# Varying a minibinder against a phenylalanine–tRNA ligase domain

Target, the tRNA-binding domain of the *Chlamydia muridarum* phenylalanine–tRNA ligase beta subunit: PDSLNTVVTGKVLSTSPHPDAERLSVAIVFDGKEERQIICGAPNCRAGIIVPVALPGAKIRNALGEVTTIKKSKIRGLESLGMCCGADELGFPHLQTGERGIFEFPENTPLGESAC

Starting binder, 87 residues: MSSAEKARALRELIVREAAAHGNNDVAEEMAREVRDAVVAGDLDEARAIVKGFIPDTSAFAELLEDAVRHPGLLRRSVDDYLRRRAQ

Co-folded model of the target and the binder:
């Protein structure tokens, strides 16, 4: 099996404000197999949405248009074990308007499946 | 390197290392927080902000210390970056 581009559908289970970073939130995201803490800055990050989740090792496009590999990290002292992706990071920049945000799948989207 | 070049290098390093998560909003927030710490002269806070994603090498420490000595230069570099992000 090819796991080089690991972006899967996941559901945001909860969010709370990051205690040390004013514009960030701490999201708990279920990726179809396990719950993951992900630090998110997108305005539409909220409980209940189904989103593309880039797991550590996934390759996505960054703000510079470059392909980069997602790493687990600590952001202001809290672990981030993936990324909730917008359309541009999935390679669909034509879907991005003047409003930044996470791509949202329909409510009935199966979880843990390839989102690309 | 001039102090202006060092300030740009520092901002680029912060943004690129934070963007290893691919989340542009996180990179913007980290740049904003480091800018504010440097303008306040708070070197310890600036180090704390990036500790989880930038190794504290002597090269990094030199960039950061120079930014604290010339805080308007980092402020301008970060503000230009944020303006470009906002369009």
């Amino acid at each position: 099996p090819d796991s080089l581009n690991t972006v899967v559908t996941g559901k945001v289970l909860s969010t709370s404000p990051h205690p040390d970073a004013e514009r960030l939130s701490v999201a708990i995201v279920f990726d179809g197999k396990e719950e993951r803490q992900i630090i998110c800055g997108a305005p539409n990050c909220r409980a209940g949405i189904i989103v593309p989740v880039a797991l550590p090792g996934a390759k996505i496009r960054n703000a510079l248009g470059e392909v980069t590999t997602i790493k687990k990290s600590k952001i202001r002292g809290l672990e981030s074990l993936g990324m909730c992706c917008g359309a541009d990071e999935l390679g669909f920049p034509h879907l991005q308007t003047g409003e930044r945000g996470i791509f949202e799948f329909p409510e009935n989207t199966p979880l843990g499946e390839s989102a690309c | 390197m001039s102090s202006a070049e060092k300030a740009r290098a520092l901002r680029e390093l912060i943004v690129r290392e934070a963007a290893a998560h691919g989340n542009n909003d996180v990179a913007e927030e980290m740049a904003r927080e480091v800018r504010d710490a440097v303008v306040a002269g708070d070197l310890d806070e600036a180090r704390a902000i990036v500790k989880g994603f930038i190794p504290d090498t002597s090269a990094f420490a030199e960039l950061l210390e120079d930014a604290v000595r010339h805080p308007g230069l980092l402020r301008r570099s970060v503000d230009d970056y944020l303006r470009r992000r906002a369009q």

The target's site combines hydrophobic side chains (L24, L64, I75), a loop of small residues (G41, A42, P43), positive charges (R23, K71, R76, R100) and negative ones (E66, D88, E89). All structures and outcomes here are computed, so real binding may differ.

Each candidate is built on the running best and compared with it. Changes carry forward only when their candidate becomes the new running best.

## 1. E45->D and I49->D

Do E45->D and I49->D improve predicted recognition of the target?

Prediction: No, recognition worsens. In binder helix 3, E45 forms a salt bridge with target R76 while I49 rests against it. With two aspartates, the binder cannot be placed reliably, so their contacts and separate effects are unknown.

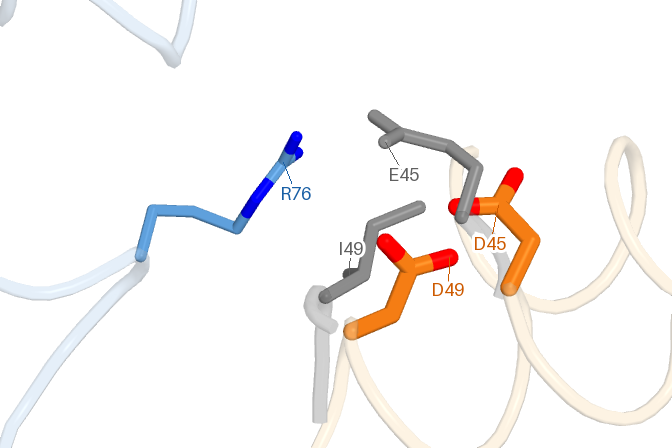
E45->D and I49->D near target R76, with old side chains gray, new ones orange and target residues blue. Dashes in these pictures mark polar contacts in a single prediction; some don't hold up in repeat predictions, and the text doesn't count them.

## 2. N24->R

Is N24->R likely to reinforce the interaction?

Prediction: No, it likely stays about the same. In binder helix 2, N24 hydrogen-bonds to the backbone of target A63. Arginine instead forms salt bridges with target D88 and E89 but approaches the target's positive R100, so gains and losses may cancel.

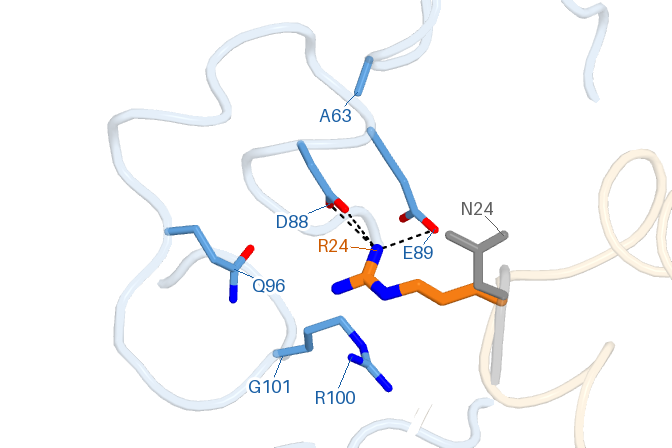
N24->R among target A63, D88, E89 and R100.

## 3. D25->Y

D25->Y: keep or toss, for predicted binding?

Prediction: Keep; binding improves greatly, making this the running best. In binder helix 2, D25 touches target G41 and A42 and pairs with R100. Tyrosine gives up that salt bridge but covers target G41, A42, P43, R100 and G101, hydrogen-bonding to the G101 backbone. Its broad ring probably suits these exposed loops enough to outweigh contacts lost by binder M30 and E45.

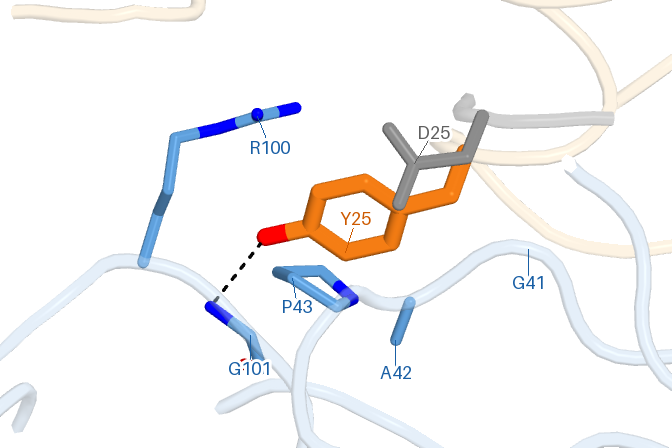
D25->Y beside target G41, A42, P43, R100 and G101.

## 4. N23->G

Is N23->G bad news for predicted binding?

Prediction: No, good news: binding rises, and this becomes the running best. Binder loop residue N23 touches target M83 and hydrogen-bonds to the C84 backbone. Glycine makes little contact, but binder H21 and N24 gain hydrogen bonds to target S73 and D88, respectively. Its flexibility may let these neighbours settle.

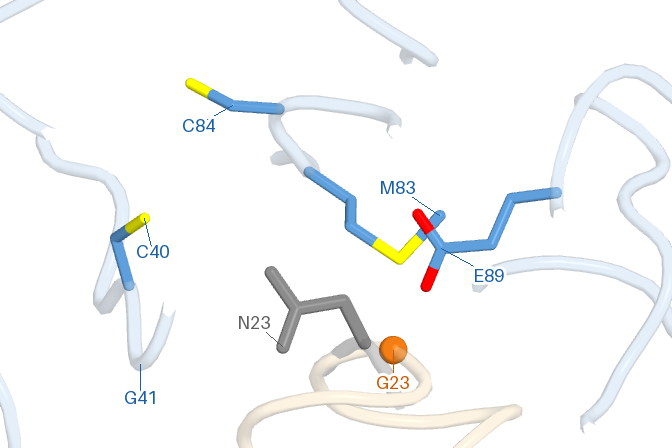
N23->G near target M83, C84 and E89.

## 5. G52->Y

Does G52->Y improve predicted recognition?

Prediction: No, recognition worsens sharply. In binder helix 3, G52 shares a backbone hydrogen bond with target R76. Tyrosine keeps it and adds packing there, while binder F53 loses target L24. The contacts hardly explain so large a drop; perhaps the bulk displaces the helix.

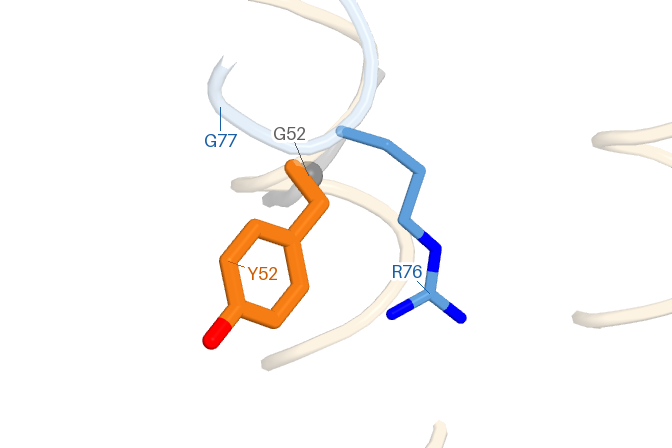
G52->Y beside target R76 and G77.

## 6. E33->Y

Is E33->Y likely to reinforce the interaction?

Prediction: No, it likely undermines it. In binder helix 2, E33 forms a salt bridge with target R76. Tyrosine instead lies against target A21 and R23 and hydrogen-bonds to that loop's backbone, while binder N24 loses its bond to target D88. The charge pair seems worth more than the new contacts.

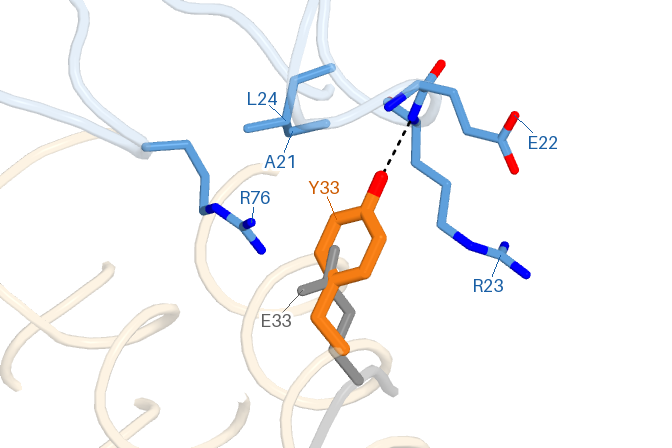
E33->Y with target A21, E22, R23 and R76.

## 7. E12->R and N24->D

E12->R with N24->D: keep or toss, for predicted binding?

Prediction: Either; binding is essentially unaffected, and the running best stays. Binder position 12, in helix 1, touches target L64 with either charge. Binder D24 retains asparagine's packing but loses hydrogen bonds to target R61 and D88 and faces the negative D88 and E89. Both changes may be tolerated, or they may offset each other.

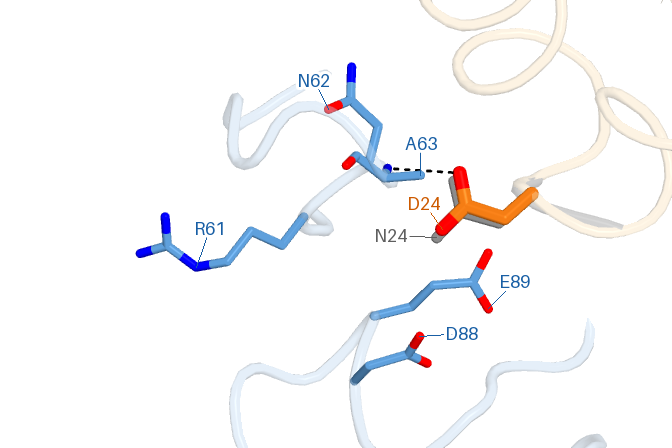
N24->D among target R61, N62, A63, D88 and E89.

## 8. R16->F

Is R16->F bad news for predicted binding?

Prediction: Yes, binding suffers badly. In binder helix 1, R16 lies along target L64 and forms a salt bridge with E66. Phenylalanine keeps only the L64 contact, and binder E12 and V15 lose their packing on that loop. The charge pair probably anchors this helix.

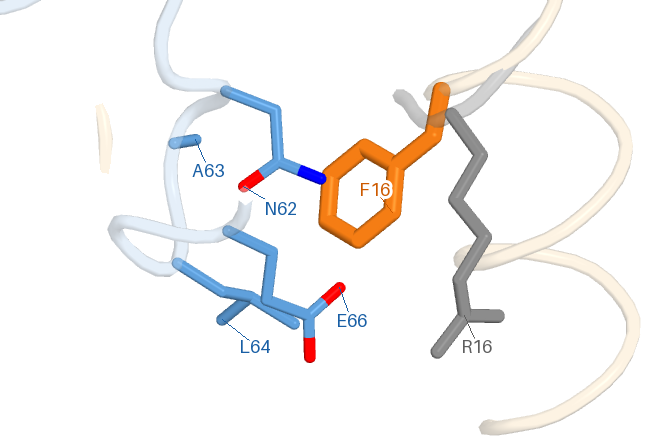
R16->F near target A63, L64 and E66.

## 9. F53->E

Does F53->E improve predicted recognition?

Prediction: No, recognition worsens. In binder helix 3, F53 nestles against target L24, I75 and R76, whereas glutamate only grazes target K74, I75 and R76. A carboxylate seems a poor cover for this hydrophobic patch, despite the positive charges nearby.

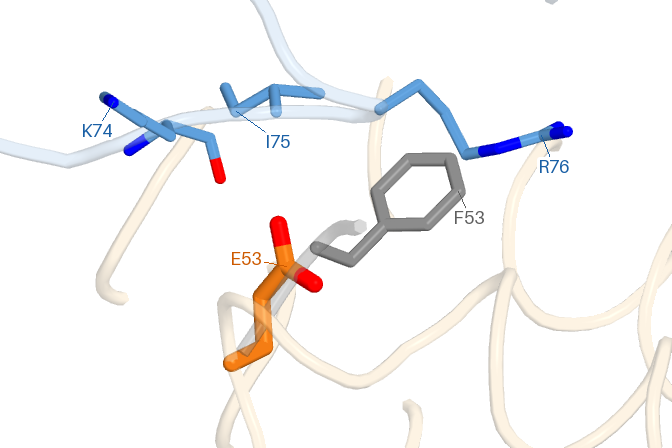
F53->E near target K74, I75 and R76, with the old binder overlaid on the new pose.

## 10. Y25->W and E29->R

Are Y25->W and E29->R likely to reinforce the interaction?

Prediction: No, they likely undermine it. In binder helix 2, W25 covers the same residues as tyrosine but lacks the hydrogen bond to target G101. Binder R29 retains glutamate's packing against target R23 and L24 while bringing two positive charges together. Either change could be responsible.

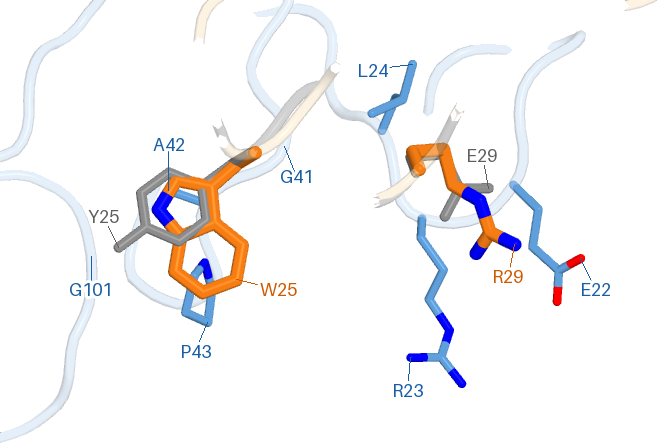
Y25->W and E29->R with target R23, L24, G41, A42, P43 and G101.

## 11. G23->S

G23->S: keep or toss, for predicted binding?

Prediction: Toss; binding worsens. Serine restores the binder loop's packing against target M83, but the neighbouring hydrogen bonds to target S73 and D88 disappear. Asparagine shows the same pattern, suggesting that even a small side chain hinders this turn.

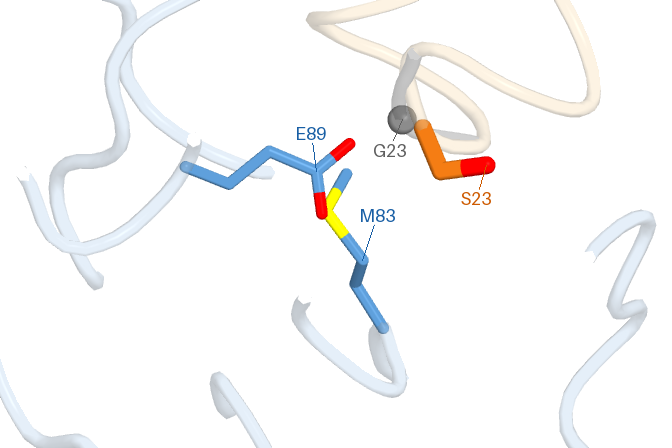
G23->S near target M83 and E89.

## 12. A86->G

Is A86->G bad news for predicted binding?

Prediction: No, it is neutral news. At the end of binder helix 5, both residues merely brush target R100, so the methyl group probably contributes little.

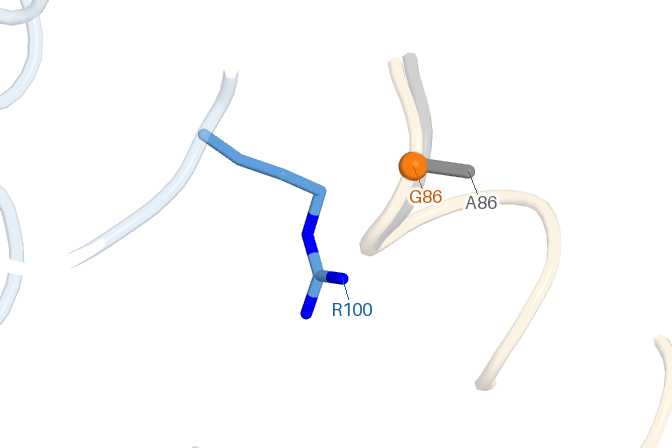
A86->G near target R100.

## 13. G22->I and R85->Y

Do G22->I and R85->Y improve predicted recognition?

Prediction: No, recognition worsens greatly. Binder loop residue G22 scarcely reaches the target; isoleucine presses against target I75, which binder V26 no longer touches. In binder helix 5, Y85 trades arginine's salt bridge with target D88 for packing against A63 and R100. Loop crowding, the lost bridge or both may be responsible.

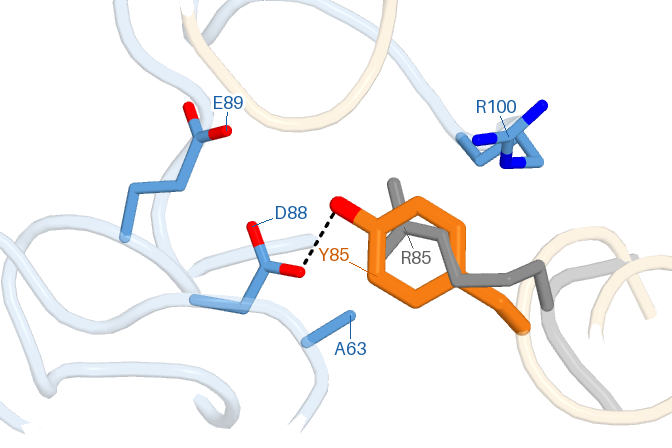
R85->Y among target A63, D88, E89 and R100.

## 14. H21->E and F53->Y

Are H21->E and F53->Y likely to reinforce the interaction?

Prediction: Yes, it is likely reinforced, and both join the running best. In binder helix 1, E21 replaces histidine's packing against target K71 with a salt bridge and keeps a backbone hydrogen bond with target S73. Binder Y53 covers target L24, I75 and R76 as phenylalanine does. Neither change can be credited alone.

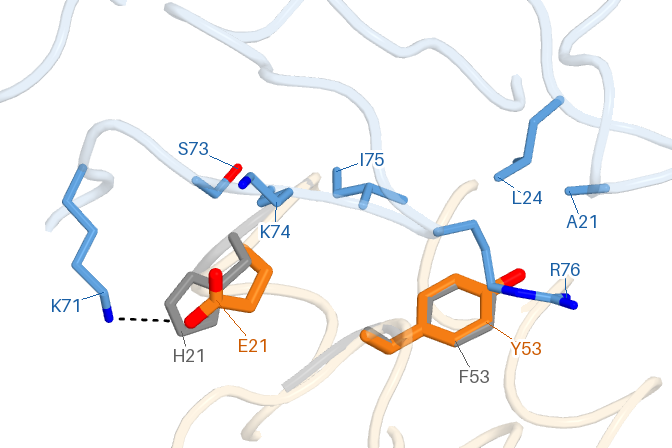
H21->E and F53->Y with target L24, K71, S73, I75 and R76.

## 15. E29->W

E29->W: keep or toss, for predicted binding?

Prediction: Toss; binding worsens. In the running best, binder E29 forms a salt bridge and a hydrogen bond with target R23. Tryptophan loses both and reaches target A21, E22 and R76, while binder G52 loses its backbone bond to R76. The large ring may disturb the neighbouring fit.

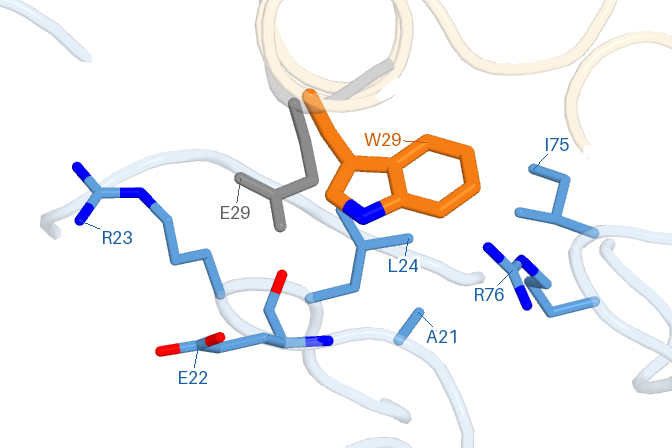
E29->W among target A21, E22, R23, L24 and R76.

## 16. E21->R

Is E21->R bad news for predicted binding?

Prediction: No, the news is neutral. Binder R21 still touches target S73 but loses the backbone bond there and swaps the salt bridge with target K71 for a like charge. That bridge therefore seems dispensable, perhaps because water screens these charges.

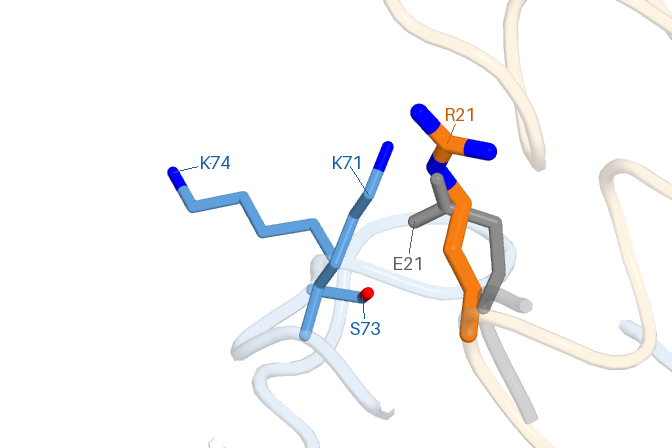
E21->R beside target K71, S73 and K74.

## 17. E29->Q

Does E29->Q improve predicted recognition?

Prediction: No; recognition is about the same. Binder Q29 loses the bonds to target R23 but still touches L24 and hydrogen-bonds to the target's E22 backbone. Alongside the bulkier variants, this suggests that moderate size and polarity matter more here than negative charge.

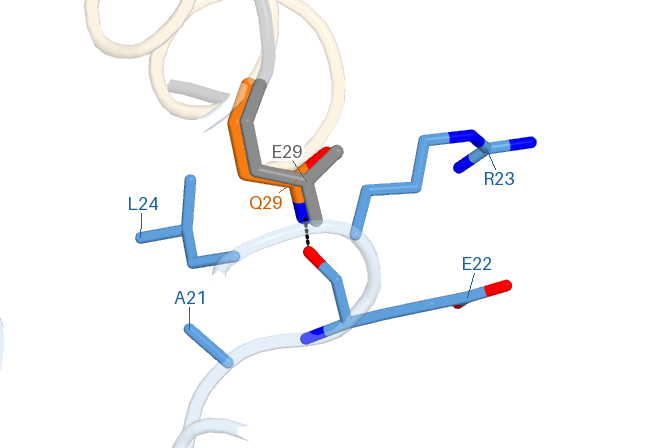
E29->Q near target E22, R23 and L24.

## 18. N24->S

Is N24->S likely to reinforce the interaction?

Prediction: No, it is likely left as is. Binder N24 contacts target R61, N62, A63, D88 and E89, while serine bonds only to E89. The contacts do not explain this tolerance, though it matches the arginine and aspartate candidates.

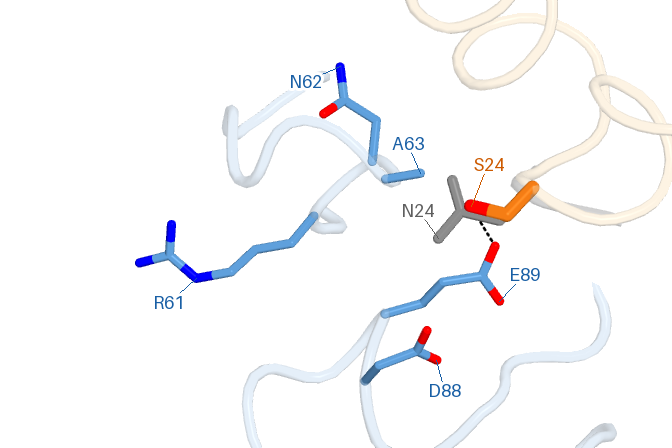
N24->S among target R61, N62, A63, D88 and E89.

## 19. V26->Y

V26->Y: keep or toss, for predicted binding?

Prediction: Toss; binding worsens severely. In binder helix 2, V26 sits against target I75. Tyrosine also reaches target L24, but binder Y53 loses target I75, and contacts with target K71 and R23 are lost too. The space probably cannot accommodate a ring.

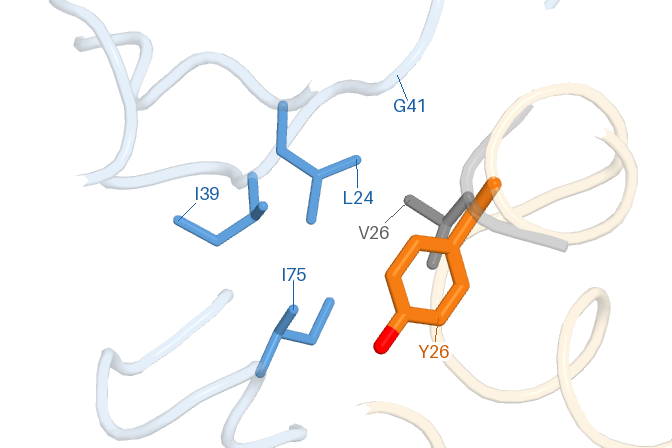
V26->Y among target L24, I39, G41 and I75.

## What the predictions favor

The best design overall is candidate 14, which carries H21->E, N23->G, D25->Y and F53->Y. Its interface is modelled with confidence, and it is predicted to bind far better than the start.

Final binder: MSSAEKARALRELIVREAAAEGGNYVAEEMAREVRDAVVAGDLDEARAIVKGYIPDTSAFAELLEDAVRHPGLLRRSVDDYLRRRAQ

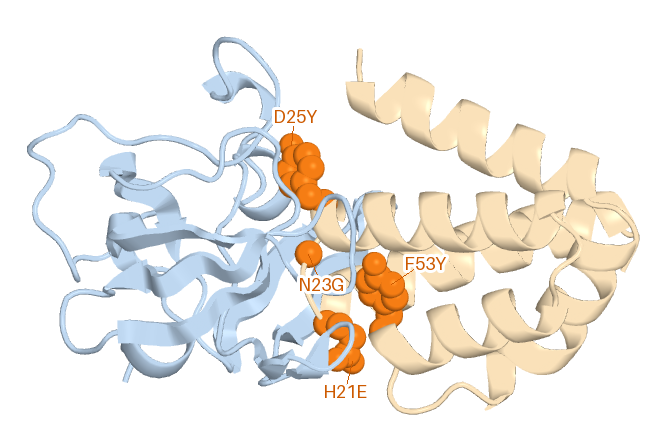
The final complex, with the target pale blue, the binder pale orange and side chains that differ from the start as orange spheres.

The predictions favor tyrosine at binder position 25, spanning the target's G41–P43 loop and bonding to G101. Around target I75, they favor a compact hydrophobic residue at binder position 26 and an aromatic ring at 53. Two salt bridges appear worth preserving: binder R16 with target E66, and binder E33 with target R76.

Elsewhere on the binder, glycine is preferred at 23 and 52, and glutamate or glutamine at 29, while 21, 24 and 86 tolerate variation. The predictions argue against aromatic rings at 16, 26, 29, 33 and 52, and against an acid at 53. Binder G22, E45, I49 and R85 are safest retained, though that evidence comes only from paired changes.